# Nanobody mutations against a small CPxCG-related zinc finger protein

Target, a bacterial small CPxCG-related zinc finger protein: MNGRELGGHVELLRLESRGVLDDLPCPACGADTVQVRYTNPFEGEYRVWFLCSRCDFRTRAQASGKPPHYTPERVDEELQEQDRR

Starting nanobody, numbered sequentially along the chain: QVQLQESGGGLVQAGGSLRLSCAASGTTAGIQLEGWYRQAPGKEREFVATITSGGIIDYADSVKGRFTISRDNAKNTVYLQMNSLKPEDTAVYYCAVVRIIYTAKRYWGQGTQVTVSS

Here is the predicted structure of the unmutated complex.
Amino acid sequence: MNGRELGGHVELLRLESRGVLDDLPCPACGADTVQVRYTNPFEGEYRVWFLCSRCDFRTRAQASGKPPHYTPERVDEELQEQDRR
Amino acid sequence: QVQLQESGGGLVQAGGSLRLSCAASGTTAGIQLEGWYRQAPGKEREFVATITSGGIIDYADSVKGRFTISRDNAKNTVYLQMNSLKPEDTAVYYCAVVRIIYTAKRYWGQGTQVTVSS
Repeated sequence: MNGRELGGHVELLRLESRGVLDDLPCPACGADTVQVRYTNPFEGEYRVWFLCSRCDFRTRAQASGKPPHYTPERVDEELQEQDRR
Repeated sequence: QVQLQESGGGLVQAGGSLRLSCAASGTTAGIQLEGWYRQAPGKEREFVATITSGGIIDYADSVKGRFTISRDNAKNTVYLQMNSLKPEDTAVYYCAVVRIIYTAKRYWGQGTQVTVSS
């Protein structure tokens, strides 16, 4: 991962950590169109997804426990099936 | 694989201070975000403070001016200095780190109890 990509990921994770889950800045297209969604593919395994609604940017972070702002309303069922493979 | 061990919790009277430590061991290269969260009985876990590898710090409004997050890179340890403690600060405090090499992964500690008596 190059330094620009790393900086973009760190910023998204910083914002999610403090509870900002909508209108996050997209590192690819620059619009404030990133939303947070969650998956829980296996018991005790969570992932945080960052999805841009303007471009095809998407990225994820894995977690060994529930993300700090997890809610069932933000679970994405389609991504959940993909994460289960 | 990162292992996290919290320490420094305990019982303290209102107005007192505690310093929490979170020591990271294992594969610690690539840690980019470190932070503290807390969960009181019957409540949802809440954000307390985070620090990025670049030095950007965020605090929850409820702790600003009373709590200070800091990092000692040589010891792979993040600290939370808690001053002017209030009974509402009573909770289990968890540290978390995010390690990024190719993909990001968040690791949690097991928690340390902080009890503030009135």

All structures and binding changes described here were predicted by computer, not measured experimentally.

## Round 1: I56T and R106D

Together, I56T in CDR2 and R106D in CDR3 were predicted to impair binding relative to the starting design. The binder's Ile56 had packed against target Arg14, while its Arg106 had made a salt bridge to target Glu16 and a hydrogen bond to Ser17. The variant could not be placed with confidence. An aspartate near Glu16 might turn attraction into repulsion, but neither mutation was tested alone.

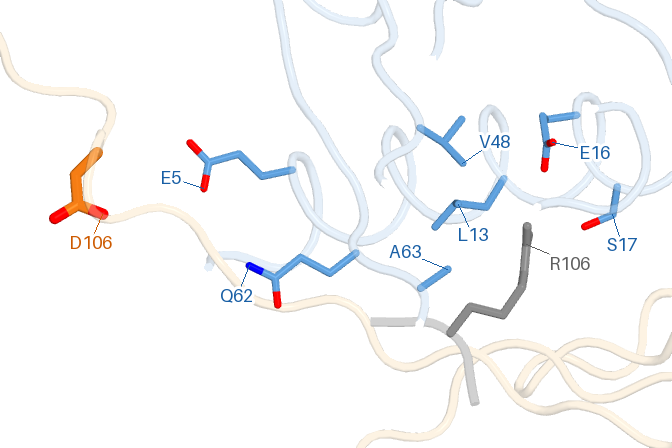
R106D overlaid on the earlier design's pose near target Glu16, Ser17 and Gln62, with the old side chain gray, the new one orange and target residues blue. These views use one predicted model apiece and draw its polar contacts as dashes; the description keeps to bonds found in a majority of the models.

## Round 2: T52E and D58R

Predicted affinity was far lower with T52E and D58R, both in CDR2. The binder's Thr52 had rested on target Val10 and Arg14, and its Asp58 had formed salt bridges with Arg14 and Arg18. No reliable pose emerged. Putting a positive charge against these helix arginines was a plausible cause, though glutamate beside the nonpolar Val10 may also have contributed.

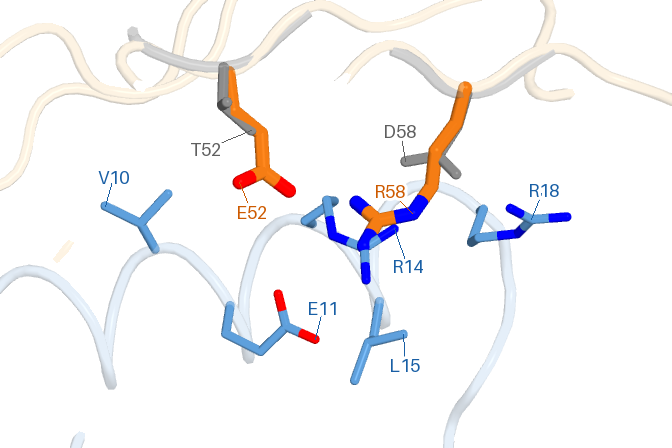
T52E and D58R overlaid on the earlier design's pose, with target Val10, Arg14 and Arg18.

## Round 3: R106Y

R106Y was predicted to improve binding and became the current lead. Tyrosine gave up the arginine's salt bridge to target Glu16 and hydrogen bond to Ser17. It hydrogen-bonded to Glu16 instead, kept the backbone hydrogen bond with Gln62, and extended its packing from Ala63 to Leu13, Val48, Ala61 and Pro68. Covering this nonpolar patch between helix and strands appeared to be worth more than the charge pair.

Elsewhere, the binder's Val98 gained contact with target Leu13, and its Tyr37 shifted its hydrogen bond to the backbone of Ser17.

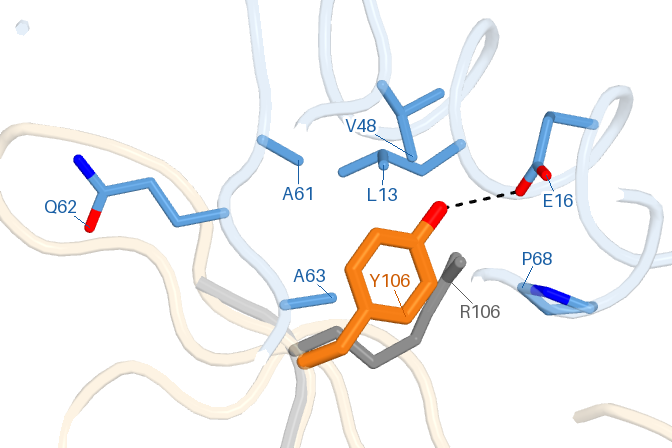
R106Y among target Leu13, Glu16, Val48, Ala61 and Ala63.

## Round 4: K105P

The CDR3 mutation K105P was predicted to impair binding severely. The binder's Lys105 had packed against target Gln62, and the proline variant had no dependable pose. Binder residues 104 and 106 both made backbone hydrogen bonds with Gln62, so a proline between them may have distorted the stretch that paired with the target strand.

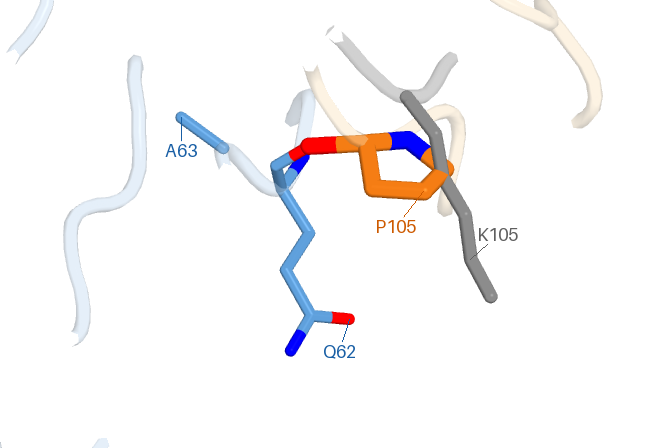
K105P beside target Gln62 and Ala63.

## Round 5: A104I

With A104I in CDR3, predicted affinity was higher, and this variant became the current lead. Isoleucine preserved the alanine's packing on target Ala61 and backbone hydrogen bond with Gln62, and also reached Leu13. The longer nonpolar side chain probably filled space between strand and helix. The binder's Tyr37 gained packing on target Ser17, and its Arg45 met Pro68 as Tyr106 lost that contact.

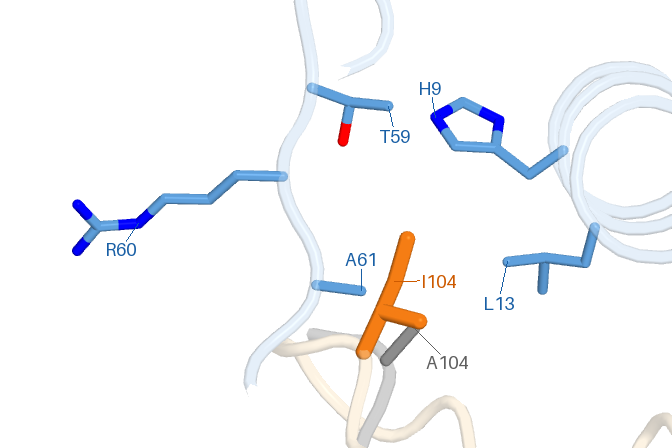
A104I with target His9, Leu13 and Ala61.

## Round 6: E34D

Shortening a CDR1 side chain with E34D gave lower predicted affinity than the current lead. Neither glutamate nor aspartate touched the target consistently, so the contacts did not explain the result.

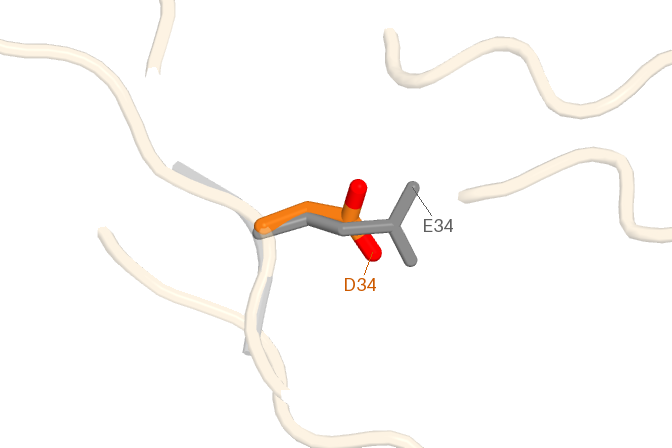
E34D, with no target residue close enough to be drawn.

## Round 7: I104V and Y106D

The combination of I104V and Y106D was predicted to impair binding greatly. The binder's Ile104 and Tyr106 had both packed on target Leu13 and Ala61, and the variant's position was uncertain. Valine offered less reach, while aspartate would bring a negative charge onto a nonpolar patch near target Glu16. Their separate effects were unknown.

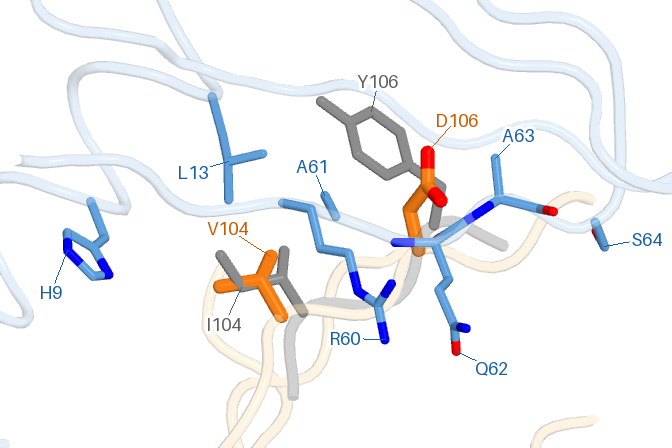
I104V and Y106D near target Leu13, Ala61, Gln62 and Ala63.

## Round 8: I100K and I104V

Predicted affinity was much lower when I100K and I104V were combined in CDR3. The binder's Ile100 had sat against target Met1, Leu6 and Leu13, and its Ile104 against Leu13 and Ala61. The new complex could not be modelled confidently. Lysine is poorly suited to such hydrophobic neighbors, but Val104, also present in round 7, could have shared responsibility.

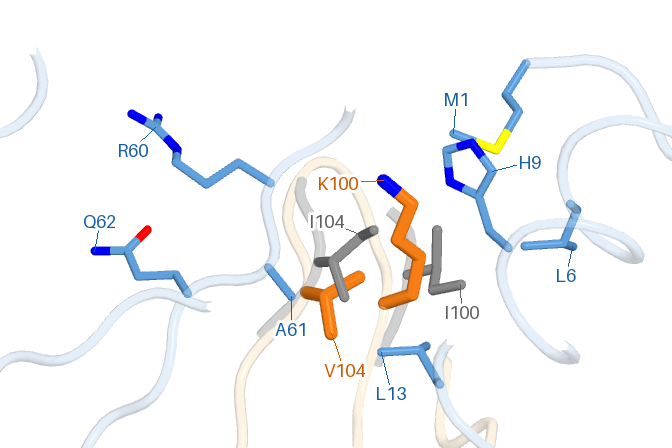
I100K and I104V with target Met1, Leu6, Leu13 and Ala61.

## Round 9: K105N and Y106N

Introducing K105N and Y106N was predicted to impair binding sharply. The binder's Lys105 had lain against target Gln62, and its Tyr106 had covered Leu13, Val48, Ala61 and Ala63. No trustworthy pose was obtained. A small polar asparagine would probably cover that patch poorly, although the change at binder position 105 may have mattered too.

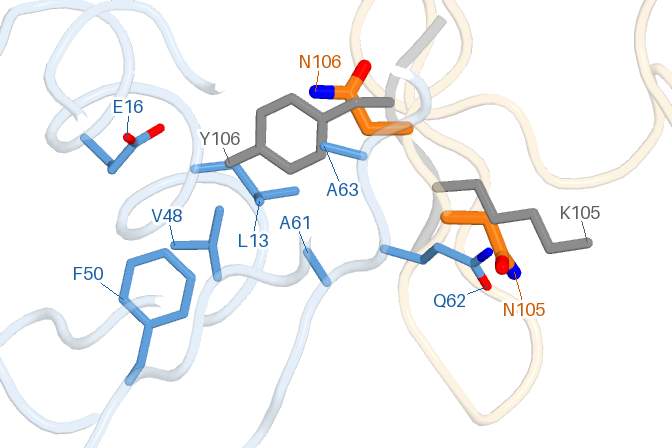
K105N and Y106N near target Leu13, Val48, Ala61 and Gln62.

## Round 10: I56V

I56V left predicted affinity essentially unchanged, and the current lead was retained. The binder's valine packed against target Arg14 as isoleucine had, suggesting that the extra carbon added little.

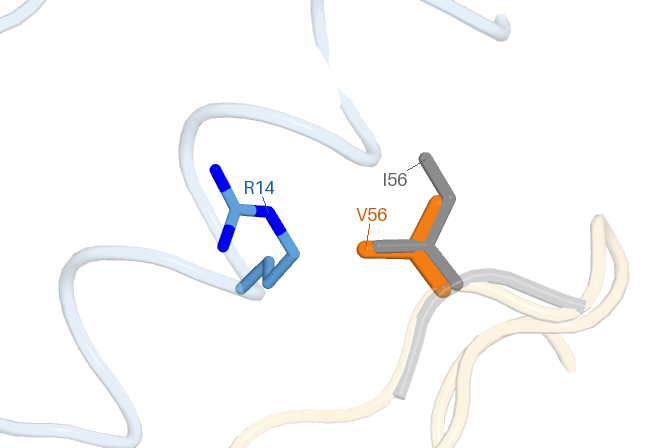
I56V next to target Arg14.

## Round 11: L33F and I56A

L33F in CDR1, paired with I56A, gave far lower predicted affinity. The binder's Phe33 kept the leucine's contacts with target Leu13 and Arg14 and reached Ser17, while its Tyr37 lost the hydrogen bond to the Ser17 backbone. Binder Ala56 only grazed Arg14, where isoleucine had packed. Crowding by the ring, thinner cover on Arg14, or both could have been responsible.

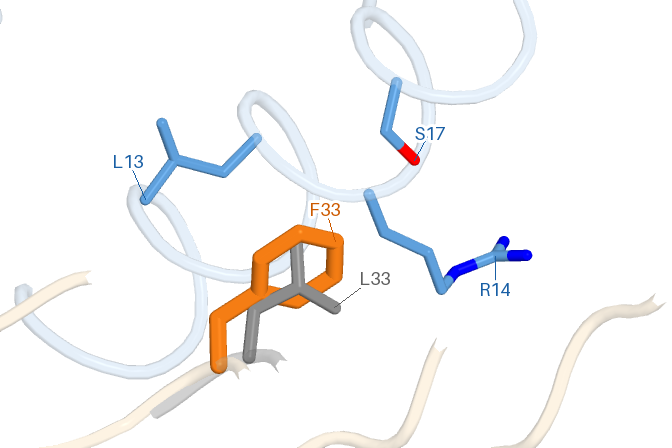
L33F against target Leu13, Arg14 and Ser17.

## Round 12: I104F

I104F was predicted to impair binding by a large margin. Phenylalanine retained the isoleucine's contacts and added target His9, Phe50 and Thr59. However, the binder's Arg45 lost contact with target Pro68, and its Lys105 with Gln62. Since isoleucine had outperformed alanine here, the site seemed to have an optimal size, with the ring bulky enough to disturb the surrounding fit.

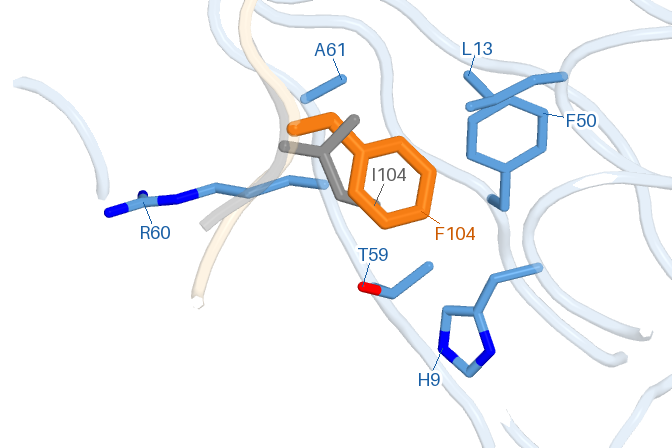
I104F among target His9, Leu13, Phe50, Thr59 and Ala61.

## Round 13: Y106W

Predicted affinity was lower with Y106W. Tryptophan kept the backbone hydrogen bond with target Gln62 and packed on Ser17 and Ala63, but lost the tyrosine's contacts with Leu13, Val48 and Ala61 and its hydrogen bond to Glu16. The wider ring apparently could not settle into the nonpolar patch, and a new contact between binder Ile104 and target Arg60 did not compensate.

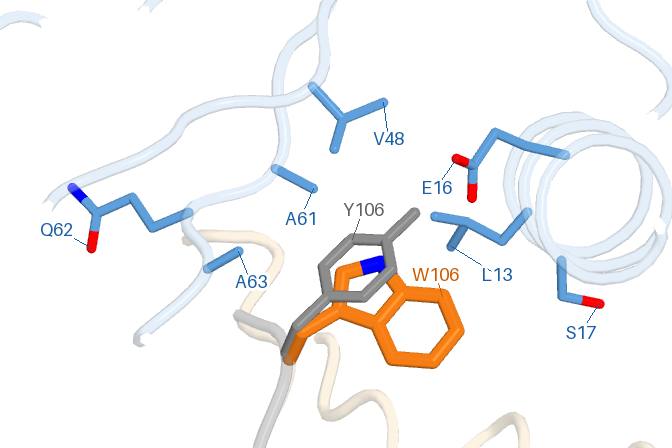
Y106W with target Leu13, Glu16, Ser17, Val48 and Ala63.

## Round 14: I100V

For I100V, predicted affinity was about level with the current lead, which stayed in place. The binder's valine still packed on target Met1 and Leu6 but no longer reached Leu13. Binder residues 33, 98, 104 and 106 also covered that leucine in the current lead, which may have made the contact dispensable.

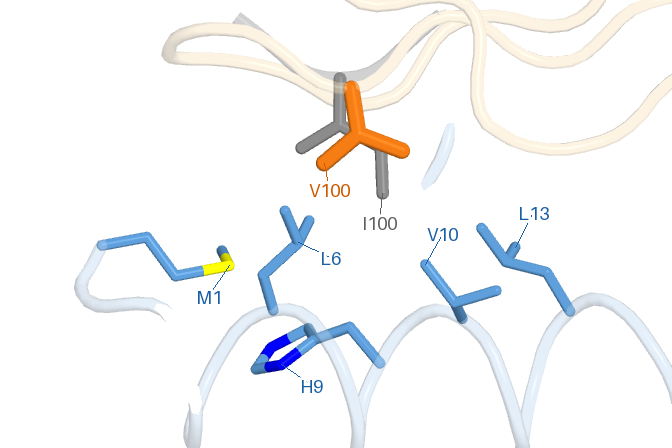
I100V near target Met1, Leu6 and Leu13.

## Round 15: I101G and Y106M

I101G and Y106M, both in CDR3, were together predicted to improve binding, and the pair was carried into the current lead. Binder position 101 had no stable target contact before or after. Binder Met106 kept the packing on target Val48, Ala61 and Ala63 and the backbone hydrogen bond with Gln62, but lost the tyrosine's contacts with Leu13 and Glu16. The binder's Lys105 also came away from Gln62.

The contacts therefore did not account for the gain. Flexible methionine may have fitted the patch more comfortably, or glycine may have relaxed the loop, but neither was tested alone.

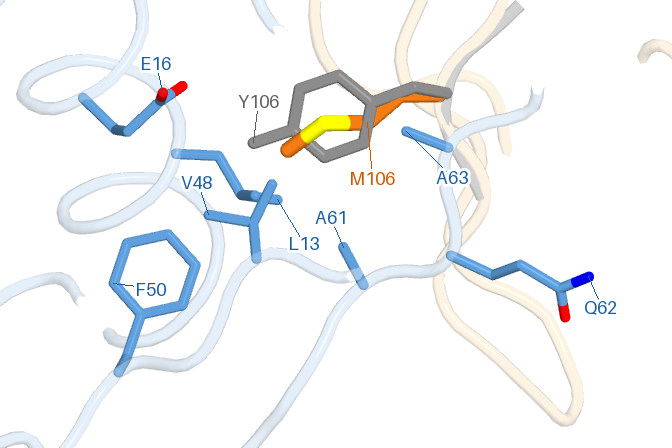
Y106M with target Leu13, Glu16, Val48, Ala61 and Ala63.

## Round 16: I56Y and I100V

Combining I56Y with I100V was predicted to impair binding heavily. The binder's Ile56 had packed on target Arg14, and its Ile100 on Met1, Leu6 and Leu13, but the variant yielded no convincing pose. I100V alone had been neutral in round 14, which pointed to the bulky Tyr56 as the likelier cause, although the neighboring CDR3 sequence had since changed.

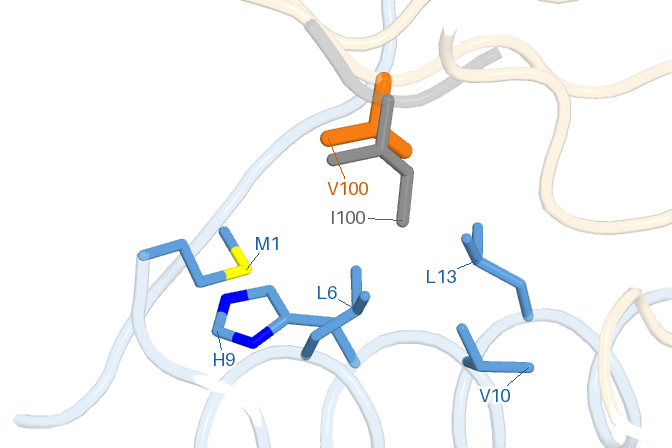
I100V overlaid on the earlier design's pose, with target Met1, Leu6 and Leu13.

## Round 17: D58E

D58E made predicted affinity far lower. The binder's glutamate kept the salt bridges to target Arg14 and Arg18 but no longer packed on Arg14, and binder Thr52 and Ile56 lost their contacts with that arginine too. The extra methylene may have shifted Arg14 away from CDR2, suggesting that length mattered as well as charge.

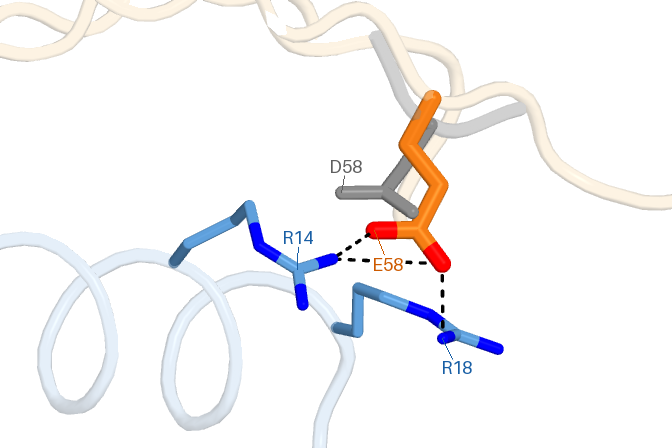
D58E facing target Arg14 and Arg18.

## Final design

The best design came from round 15 and differed from the start by I101G, A104I and R106M. Its interface was modelled confidently, and its predicted affinity was far higher than that of the starting nanobody.

Final sequence: QVQLQESGGGLVQAGGSLRLSCAASGTTAGIQLEGWYRQAPGKEREFVATITSGGIIDYADSVKGRFTISRDNAKNTVYLQMNSLKPEDTAVYYCAVVRIGYTIKMYWGQGTQVTVSS

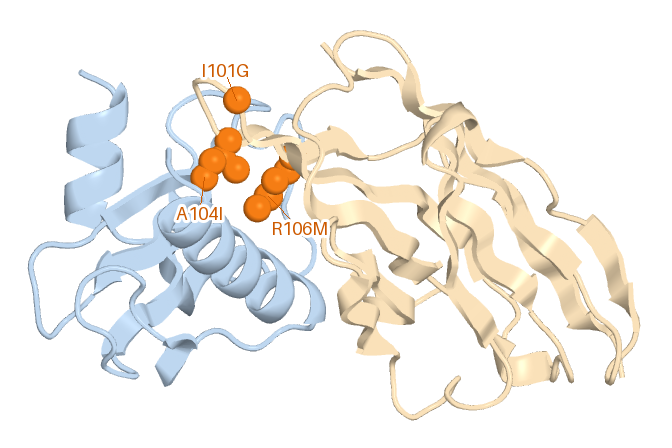
The final complex, with the target pale blue, the binder pale orange and side chains that differ from the start as orange spheres.

## What the target wants from a binder

The predictions favored nonpolar CDR3 side chains of moderate size over target Leu13, Val48, Ala61 and Ala63, with binder residues 104 and 106 hydrogen-bonding through the backbone to Gln62. Isoleucine did best at 104, ahead of alanine and phenylalanine. At 106, tyrosine outperformed arginine and tryptophan, and methionine did best when accompanied by Gly101. Binder position 100 accepted isoleucine or valine against target Met1 and Leu6.

Along the target helix, the predictions favored the short, acidic binder Asp58 against Arg14 and Arg18, with isoleucine or valine at binder position 56. The binder's Gln32, Leu33 and Thr52 also lined the helix, while framework Tyr37, Arg45 and Trp108 covered target Pro68.

The mutations to avoid, each predicted to impair binding alone, were K105P, I104F, Y106W, D58E and E34D. Aspartate or asparagine at binder position 106, lysine at 100, arginine at 58 and tyrosine at 56 also looked unfavorable, though each was seen only alongside another mutation.